Substitutions in a nanobody designed against 7,8-dihydroneopterin aldolase

The nanobody covered a largely helical surface of 7,8-dihydroneopterin aldolase from Actinomycetota, where small and hydrophobic residues lay among glutamates, and extended onto nearby loops and a strand. All structures and effects described here came from computational prediction, and none was confirmed by experiment.

Target sequence: MSGVADRIALTGLRARGFHGVFPEERRDGQDFVTDVVVHLDVAPAAATDDLSLTVNYAEVAGAVLEVVTGEPVDLIETVAERIARSVLDSQPVAAAVDVTVHKPGAPIEADFADVAVTVSRSRP

Starting nanobody: QVQLVESGGGLVQPRGSLRLSCAASGFTDDILVVSWYRQAPGKEREMVSTINFIIDRTNYSDSVKGRFTISRDNAKNTVYLHMNSLKPEDTAVYYCNAQTLGGAPWGQGTQVTVSS

Computed backbone of the complex, before any changes:
Amino acid sequence: MSGVADRIALTGLRARGFHGVFPEERRDGQDFVTDVVVHLDVAPAAATDDLSLTVNYAEVAGAVLEVVTGEPVDLIETVAERIARSVLDSQPVAAAVDVTVHKPGAPIEADFADVAVTVSRSRP
Amino acid sequence: QVQLVESGGGLVQPRGSLRLSCAASGFTDDILVVSWYRQAPGKEREMVSTINFIIDRTNYSDSVKGRFTISRDNAKNTVYLHMNSLKPEDTAVYYCNAQTLGGAPWGQGTQVTVSS
């Protein structure tokens, strides 16, 4: 557990991407849904009502979109990892981040509703 | 709703240049990212370049890096792909795509042919 108790969540960001190992995924693309939870101490921002002391959700959304709409990779683990790294690099107040990438259209012969991966990362 | 129209494709000699345009209309304030993709006959659609309006960042696939430049003109609601040093393997239909608050529409595509 990080040394901070507060969190800010961006939930359900849907974007089209071409990530996957199968030819139809690379050919047709699919929707990916991303949840990002940023762990931080919100007290400094709340005490002063100062936007510069908290997470910029628009920049977090931009980081997610950059990875999901970017050059395709094989694994959603890679997508989640890159998003987590980008958020930590761009949001200095973030102590840690949890990134969940959902692949509801995955071409799996099963009765799953969804396939998802969660990556948790903190500053070194 | 956002509509996208590509233009600027054509026939060009190797090492030549073209500028593609992706003109946006409708709810253009909803646009977050614009991307260029291309698809050659019998091949998968591949990402060429992106411009992220939120963080003001551009990206390029390795195959076009150093030769292509993506840019935007907000006054005209248009994104450009400046293609230099064109090669026969750049021959494809080029599509623009916009990630928006309400969906991710595609343009109709514009043919680029680089003679061999």
């Amino acid at each position: 557990m990080s040394g901070v108790a507060d969190r800010i969540a961006l939930t359900g960001l849907r974007a089209r991407g071409f990530h996957g190992v199968f030819p139809e995924e690379r050919r047709d693309g699919q929707d990916f849904v991303t949840d990002v939870v940023v762990h931080l101490d919100v007290a400094p921002a709340a005490a002063t009502d100062d936007l510069s002391l908290t997470v910029n959700y628009a920049e977090v959304a931009g980081a997610v979109l950059e990875v999901v709409t970017g050059e395709p990779v094989d694994l959603i683990e890679t997508v989640a990892e890159r998003i987590a790294r980008s958020v930590l690099d761009s949001q200095p107040v973030a102590a840690a981040v949890d990134v969940t990438v959902h692949k509801p259209g995955a071409p799996i012969e099963a009765d799953f509703a969804d396939v998802a991966v969660t990556v948790s990362r903190s500053r070194p | 709703q956002v509509q996208l129209v590509e233009s600027g494709g054509g026939l060009v000699q190797p090492r030549g240049s073209l500028r593609l345009s992706c003109a946006a209309s409708g709810f253009t304030d909803d646009i977050l990212v614009v991307s260029w993709y291309r698809q050659a006959p019998g091949k998968e659609r591949e990402m060429v370049s992106t411009i992220n309006f939120i963080i003001d960042r551009t990206n390029y696939s390795d195959s076009v890096k150093g030769r292509f430049t993506i840019s935007r003109d907000n006054a005209k609601n248009t994104v450009y792909l400046h293609m230099n040093s064109l090669k026969p393997e750049d021959t494809a239909v080029y599509y623009c795509n916009a990630q928006t608050l309400g969906g991710a529409p595609w343009g109709q595509g514009t043919q680029v042919t680089v003679s061999s």

Residues were numbered sequentially along each chain, not by an antibody scheme. The nanobody's variable loops are called CDR1, CDR2 and CDR3, and the rest is its framework. Each mutant was made from, and compared with, the best nanobody so far, called the template.

1. Leucine 32 in CDR1, which rested against target Leu65, was changed to tyrosine. The substitution was predicted to weaken binding and was not kept. The mutant could not be placed reliably on the target, so its contacts were unknown. The larger, more rigid ring may have fitted poorly in the starting interface.

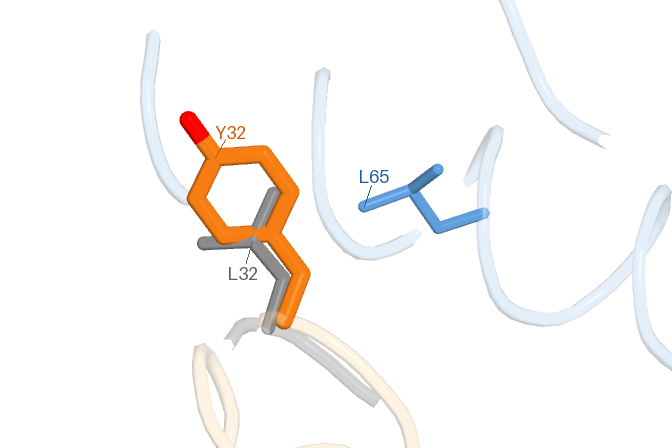
Leucine 32 to tyrosine is shown beside target Leu65, with the old side chain gray, the new one orange and the target residue blue. In every panel, a dashed line is a polar contact in that particular model; the text follows the consensus of the predictions, so the two can differ.

2. This mutant changed threonine 50 to glutamine, asparagine 52 to tyrosine, isoleucine 54 to threonine and arginine 57 to tyrosine, all in CDR2. Thr50 had grazed target Thr69, and Asn52 had hydrogen-bonded to the backbone of target Gly62. Ile54 had covered target Ala58 and Gly62, while Arg57 had formed a salt bridge with target Glu66. Together the substitutions were predicted to weaken binding greatly, and the template stood. No dependable complex emerged, but losing a charge pair while crowding the helix with larger groups was a plausible cause.

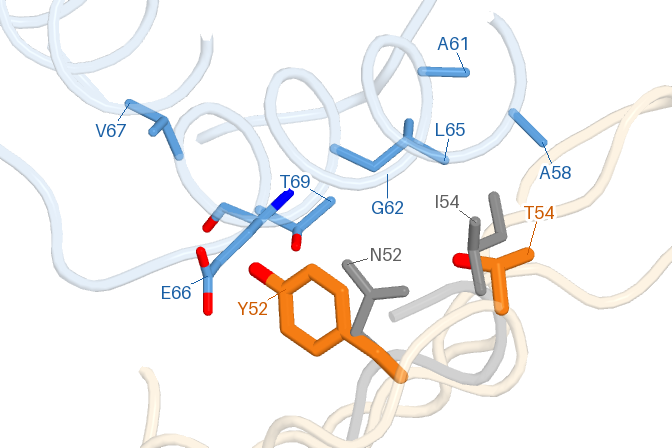
Asparagine 52 to tyrosine and isoleucine 54 to threonine are overlaid on the template's pose near target Ala58, Gly62, Leu65 and Glu66.

3. Serine 35 to phenylalanine was combined with isoleucine 54 to valine and alanine 104 to valine. Ser35 and Ala104 had only brushed target Thr69 and Arg16, respectively, whereas Ile54 had lain on target Ala58 and Gly62. Predicted binding weakened sharply, and the mutant was dropped. Its position on the target was uncertain. Phenylalanine may have been too large for the space beside target Thr69, although its effect was not isolated.

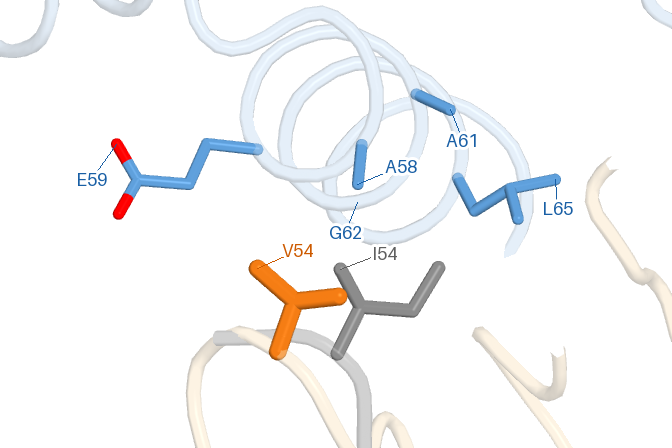
Isoleucine 54 to valine is shown with target Ala58, Glu59 and Gly62.

4. The substitutions were aspartate 29 to serine, leucine 32 to tyrosine, isoleucine 54 to valine and isoleucine 55 to leucine. Asp29 had made no lasting contact, and Leu32 had touched target Leu65. Ile54 had met target Ala58 and Gly62, and Ile55 target Gly62 and Glu66. The combination was predicted to strengthen binding and became the template. Ser29 still lacked a steady partner, but Tyr32 spanned target Ala58, Ala61 and Leu65. Val54 lay against target Ala58 and Glu59, and Leu55 against target Glu59 and Ala63. Binder Val33 and Asn52 gained contact with target Glu66, including a hydrogen bond from Asn52, while Arg57 lost its packing there and Gln99 left target Ala15. Since Tyr32 alone had been unfavorable, the reshaped CDR2 may have let its ring settle over the small alanines of the helix.

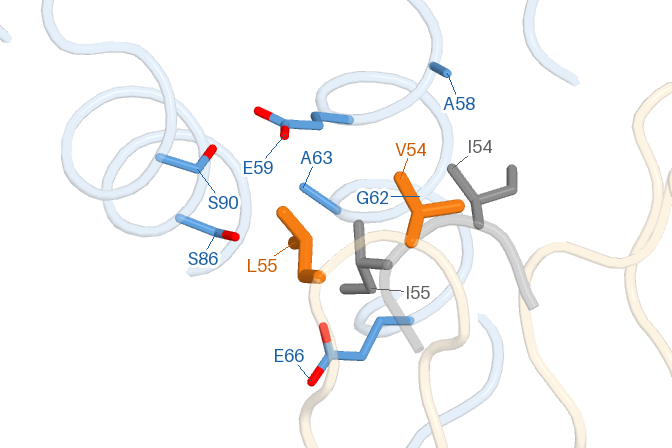
Isoleucine 55 to leucine and isoleucine 54 to valine are shown with target Ala58, Glu59, Gly62, Ala63 and Glu66.

5. This mutant carried tyrosine 32 to leucine, arginine 57 to serine, glutamine 99 to asparagine and leucine 101 to glycine. Tyr32 had covered target Ala58, Ala61 and Leu65, and Arg57 had paired with target Glu66 and hydrogen-bonded to target Ser86. In CDR3, Gln99 had leaned on target Leu65 and Thr69, while Leu101 had made only glancing contacts. Binding was predicted to weaken, so the template was retained. Leu32 reached only target Leu65, Ser57 scarcely met target Glu66, and Gly101 remained marginal. Asn99 kept target Thr69 and bonded to the backbone of target Arg16, which apparently did not make up for the lost salt bridge and reduced helix coverage.

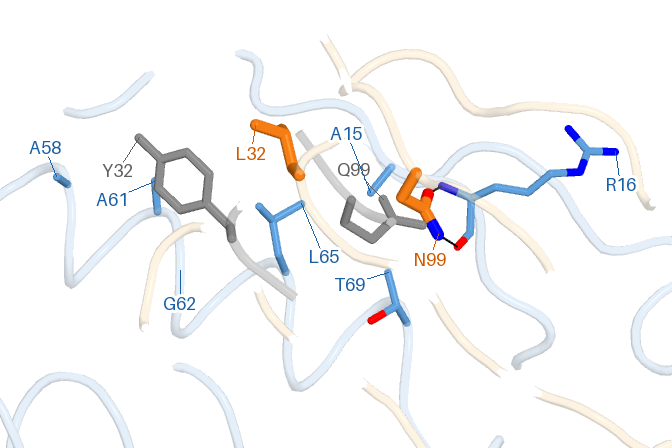
Glutamine 99 to asparagine and tyrosine 32 to leucine are shown with target Arg16, Ala58, Ala61, Leu65 and Thr69.

6. Serine 35 in CDR1, which only just reached target Thr69, was changed to asparagine. This single substitution was predicted to strengthen binding greatly and was carried forward. Asn35 hydrogen-bonded to the backbone and side chain of target Thr69, and binder Arg57 regained its packing against target Glu66. The amide, which extends farther than a serine hydroxyl and can both donate and accept hydrogen bonds, probably bridged a gap at this polar site.

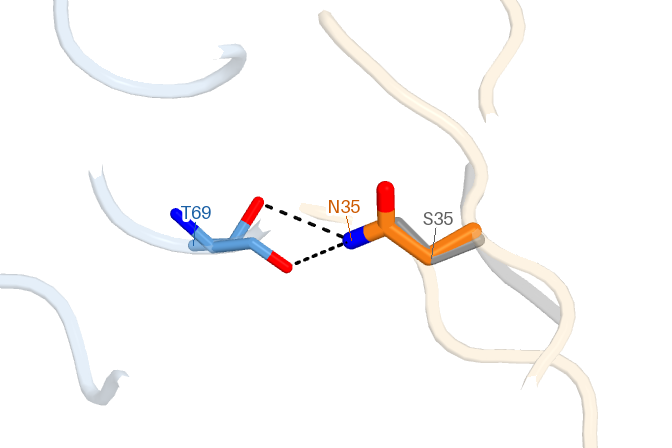
Serine 35 to asparagine is shown with target Thr69.

7. Tyrosine 32 to valine was made with arginine 57 to lysine and glutamine 99 to asparagine. Tyr32 had spanned target Ala58, Ala61 and Leu65, Arg57 had engaged target Glu66 and Ser86, and Gln99 had touched target Leu65 and Thr69. The set was predicted to weaken binding and was discarded. Val32 retained only target Leu65. Lys57 preserved the salt bridge but not the bond to target Ser86, and Asn99 bonded to target Thr69 but left Leu65. As in mutant 5, a new hydrogen bond seemed insufficient to offset lost contact along the helix.

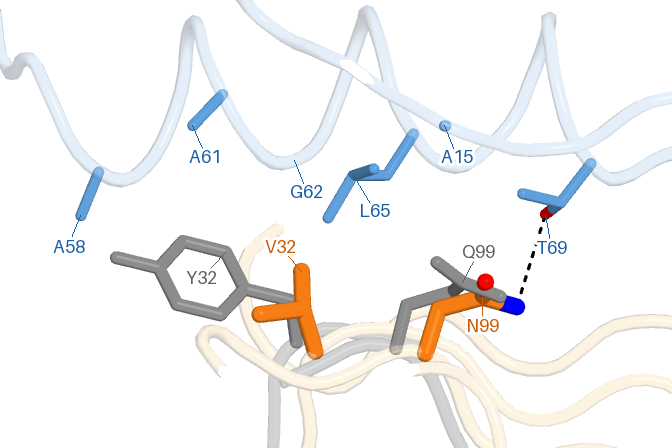
Tyrosine 32 to valine and glutamine 99 to asparagine are shown with target Ala58, Ala61, Leu65 and Thr69.

8. Valine 54 to isoleucine and leucine 55 to isoleucine restored the starting CDR2, alongside glycine 102 to tryptophan. Val54 had contacted target Ala58 and Glu59, Leu55 had contacted target Glu59 and Ala63, and Gly102 had lacked a stable partner. A large weakening of binding was predicted, leaving the template in place. No binding arrangement could be trusted. The result fitted the idea that Tyr32 depended on the reshaped CDR2, although the bulky tryptophan could also have been responsible.

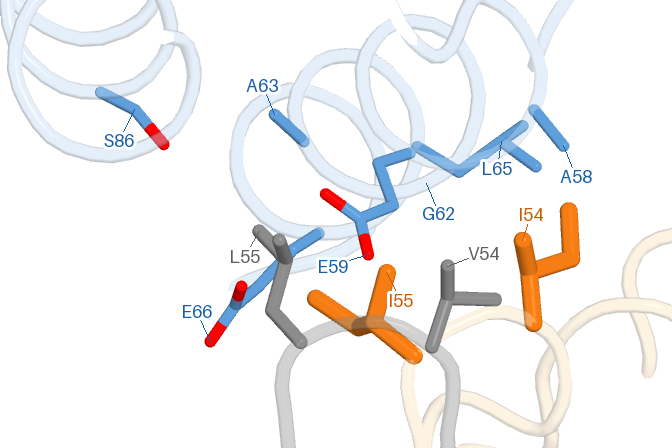
Leucine 55 to isoleucine and valine 54 to isoleucine are shown with target Ala58, Glu59, Gly62 and Ala63.

9. The mutant combined tyrosine 32 to arginine, asparagine 35 to arginine, valine 54 to isoleucine and leucine 55 to glycine. Asn35 had bonded to target Thr69, and the others had lined the target helix from Ala58 to Leu65. These substitutions were predicted to weaken binding severely and were not adopted. The modelled complex was too uncertain to give contacts. Long, charged arginines probably suited neither the nonpolar patch nor the Thr69 site, despite the nearby glutamates, and glycine offered no side chain for packing.

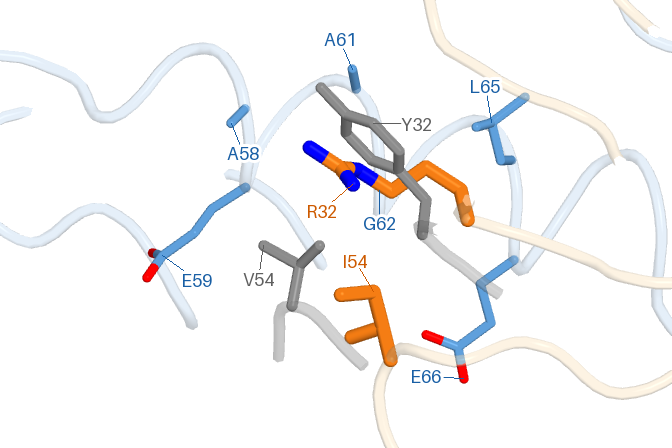
Tyrosine 32 to arginine and valine 54 to isoleucine are shown with target Ala58, Glu59, Ala61 and Leu65.

10. Tyrosine 32 to glutamine accompanied asparagine 35 to serine and leucine 55 to serine. Tyr32 had occupied the patch around target Ala61, Asn35 had bonded to target Thr69, and Leu55 had covered target Glu59 and Ala63. Computed binding was far weaker, and the template was unchanged. The mutant found no well-defined placement. Reversing the favorable substitution at position 35 likely contributed, as may the exchange of packing surfaces for polar groups.

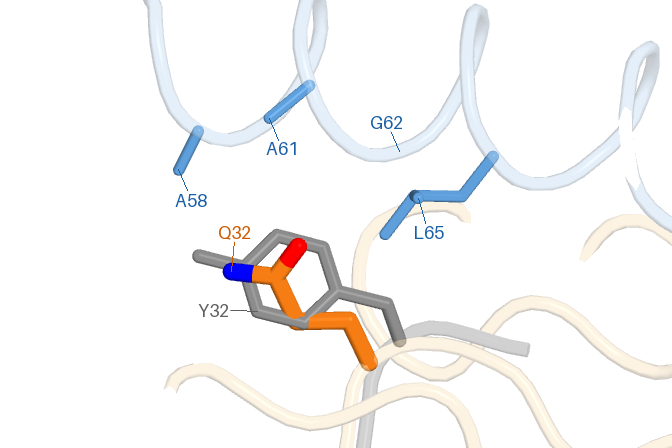
Tyrosine 32 to glutamine is shown with target Ala58, Ala61, Gly62 and Leu65.

11. The substitutions were tyrosine 32 to phenylalanine, leucine 55 to valine, arginine 57 to proline and asparagine 59 to arginine. Tyr32 and Leu55 had lain along the target helix, while binder Arg57 and Asn59 had both made polar bonds to target Glu66. The prediction was for greatly weakened binding, and none was kept. Without a reliable structure the cause remained open, but proline removed the charge that paired with Glu66 and may have distorted the CDR2 backbone.

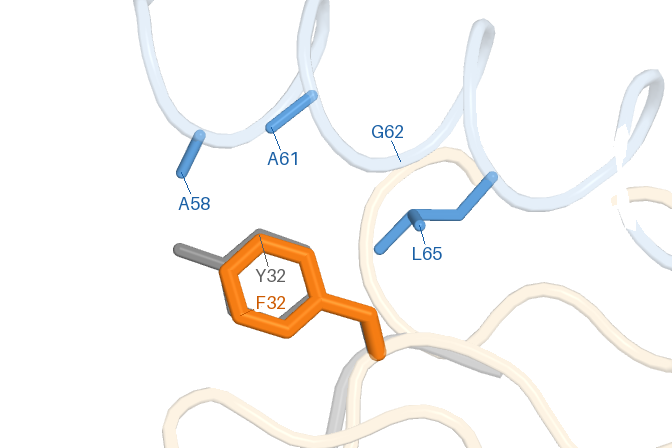
Tyrosine 32 to phenylalanine is shown with target Ala58, Ala61, Gly62 and Leu65.

12. Asparagine 35, threonine 50 and valine 54 were each changed to lysine, and glutamine 99 to tryptophan. Asn35 and Gln99 had converged on target Thr69, Thr50 had skimmed target Glu66, and Val54 had met target Ala58 and Glu59. Binding was predicted to weaken greatly, and the mutant was set aside. Its contacts could not be assigned. Although lysines can complement an acidic surface, crowding near target Thr69 and loss of the Asn35 bonds probably outweighed any attraction.

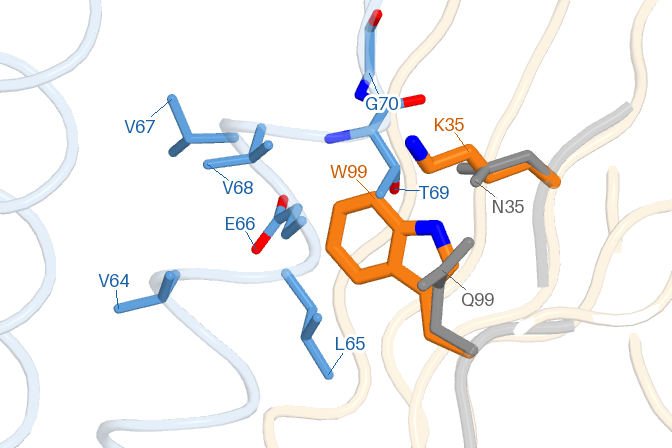
Glutamine 99 to tryptophan and asparagine 35 to lysine are overlaid on the template's pose near target Leu65, Glu66, Thr69 and Gly70.

13. This mutant changed tyrosine 32 to histidine, asparagine 59 to tryptophan and glutamine 99 to threonine. Tyr32 had covered target Ala58, Ala61 and Leu65, Asn59 had hydrogen-bonded to target Glu66, and Gln99 had touched target Leu65 and Thr69. The substitutions were predicted to weaken binding sharply, so the template remained. His32 no longer reached target Ala58, and Trp59 lay against target Glu71 instead of bonding to Glu66. Thr99 kept the same partners, but binder Arg57 lost its packing on target Glu66. A looser hold on that glutamate and a smaller ring at position 32 were the likely costs.

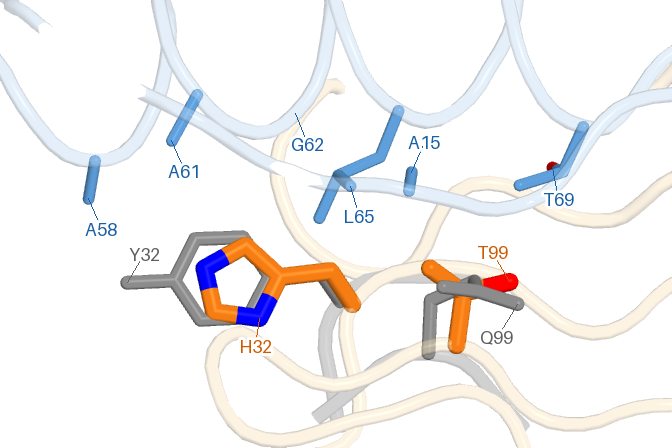
Tyrosine 32 to histidine and glutamine 99 to threonine are shown with target Ala58, Ala61, Leu65 and Thr69.

14. Tyrosine 32 to alanine was combined with asparagine 35 to phenylalanine and leucine 55 to phenylalanine. Tyr32 and Leu55 had rested on the target helix, and Asn35 had bonded to target Thr69. Much weaker binding was predicted, and the mutant was not pursued. No convincing complex was obtained, as with Phe35 in mutant 3. That ring could not replace the amide's hydrogen bonds, and Ala32 presumably left much of the nonpolar patch uncovered.

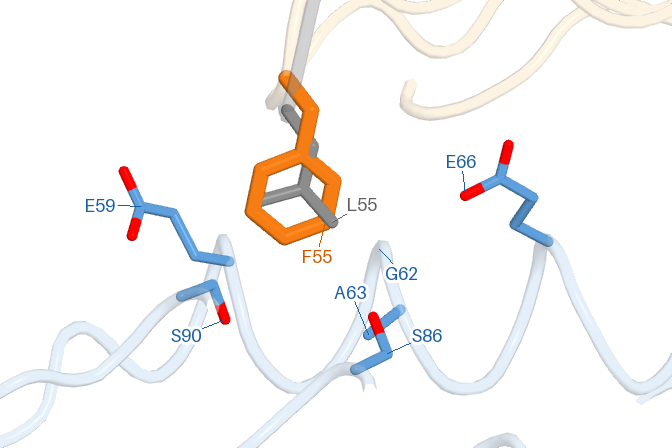
Leucine 55 to phenylalanine is shown with target Glu59, Gly62, Ala63 and Glu66.

15. Phenylalanine 53, a CDR2 residue without consistent target contact, was changed to isoleucine. Predicted binding was essentially unchanged, and the template kept Phe53. Ile53 likewise had no steady partner, which probably explained the tolerance. Binder Arg57 lost its packing against target Glu66 at no evident cost, suggesting that this packing mattered little by itself.

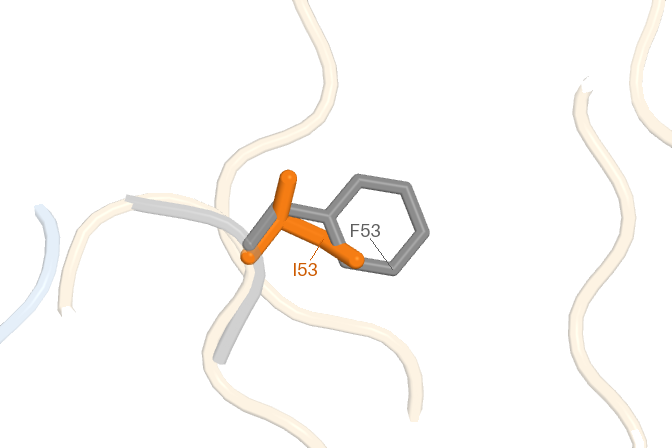
Phenylalanine 53 to isoleucine is shown, with no target residue near enough to be drawn.

16. Threonine 100 to isoleucine, leucine 101 to glycine and glycine 103 to aspartate altered CDR3 residues that had no persistent contact with the target. Together they were predicted to strengthen binding, and the mutant became the template. The new residues made no steady contacts either, although framework Trp106 gained packing against target Phe18. That contact had also appeared in the unfavorable mutants 7 and 13, so the contacts did not clearly explain the gain. An indirect effect on loop shape was possible.

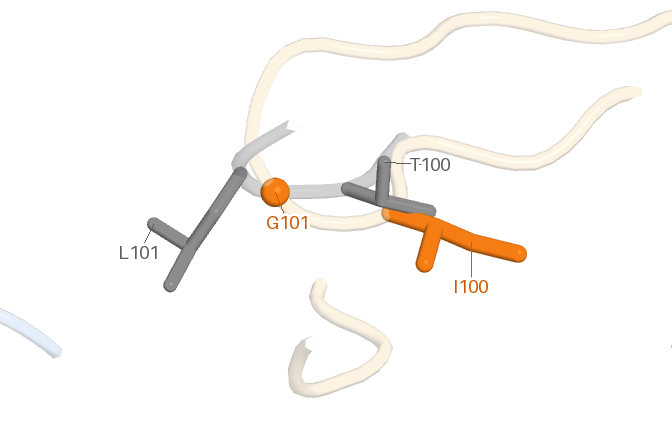
Leucine 101 to glycine and threonine 100 to isoleucine are shown, with no target residue near enough to be drawn.

Mutant 16 was the best design overall and was predicted to bind far more strongly than the starting nanobody. It carried Ser29, Tyr32, Val54 and Leu55 from mutant 4, Asn35 from mutant 6, and its own Ile100, Gly101 and Asp103.

Final nanobody: QVQLVESGGGLVQPRGSLRLSCAASGFTSDIYVVNWYRQAPGKEREMVSTINFVLDRTNYSDSVKGRFTISRDNAKNTVYLHMNSLKPEDTAVYYCNAQIGGDAPWGQGTQVTVSS

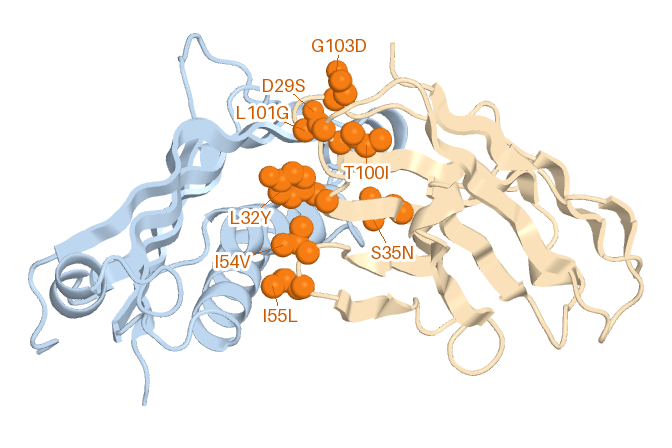
The whole final complex is shown with the target pale blue, the binder pale orange and the side chains that differ from the start as orange spheres.

The predictions favored a binder that covered the nonpolar face of the target helix and satisfied the polar groups beside it. The clearest preference was for asparagine at position 35, hydrogen-bonded to target Thr69, the only gain traced to a single substitution. Tyrosine at 32 suited target Ala58, Ala61 and Leu65, but was favored only in designs that also had the aliphatic Val54 and Leu55. Target Glu66 was best served by hydrogen bonds from binder Asn52 and Asn59 and a salt bridge from Arg57, which also reached target Ser86. Binder Gln99 lay across target Leu65 and Thr69, while framework Tyr37, Arg45 and Trp106 gathered around target Phe18.

The predictions disfavored mutants with bulky or positively charged residues at position 35, smaller or charged replacements for Tyr32, glycine or serine at 55, or fewer polar partners for target Glu66. These cautions came from combined substitutions and so were less certain for any one position. Overall, the computed results favored close shape matching and well-placed hydrogen bonds over added bulk or positive charge.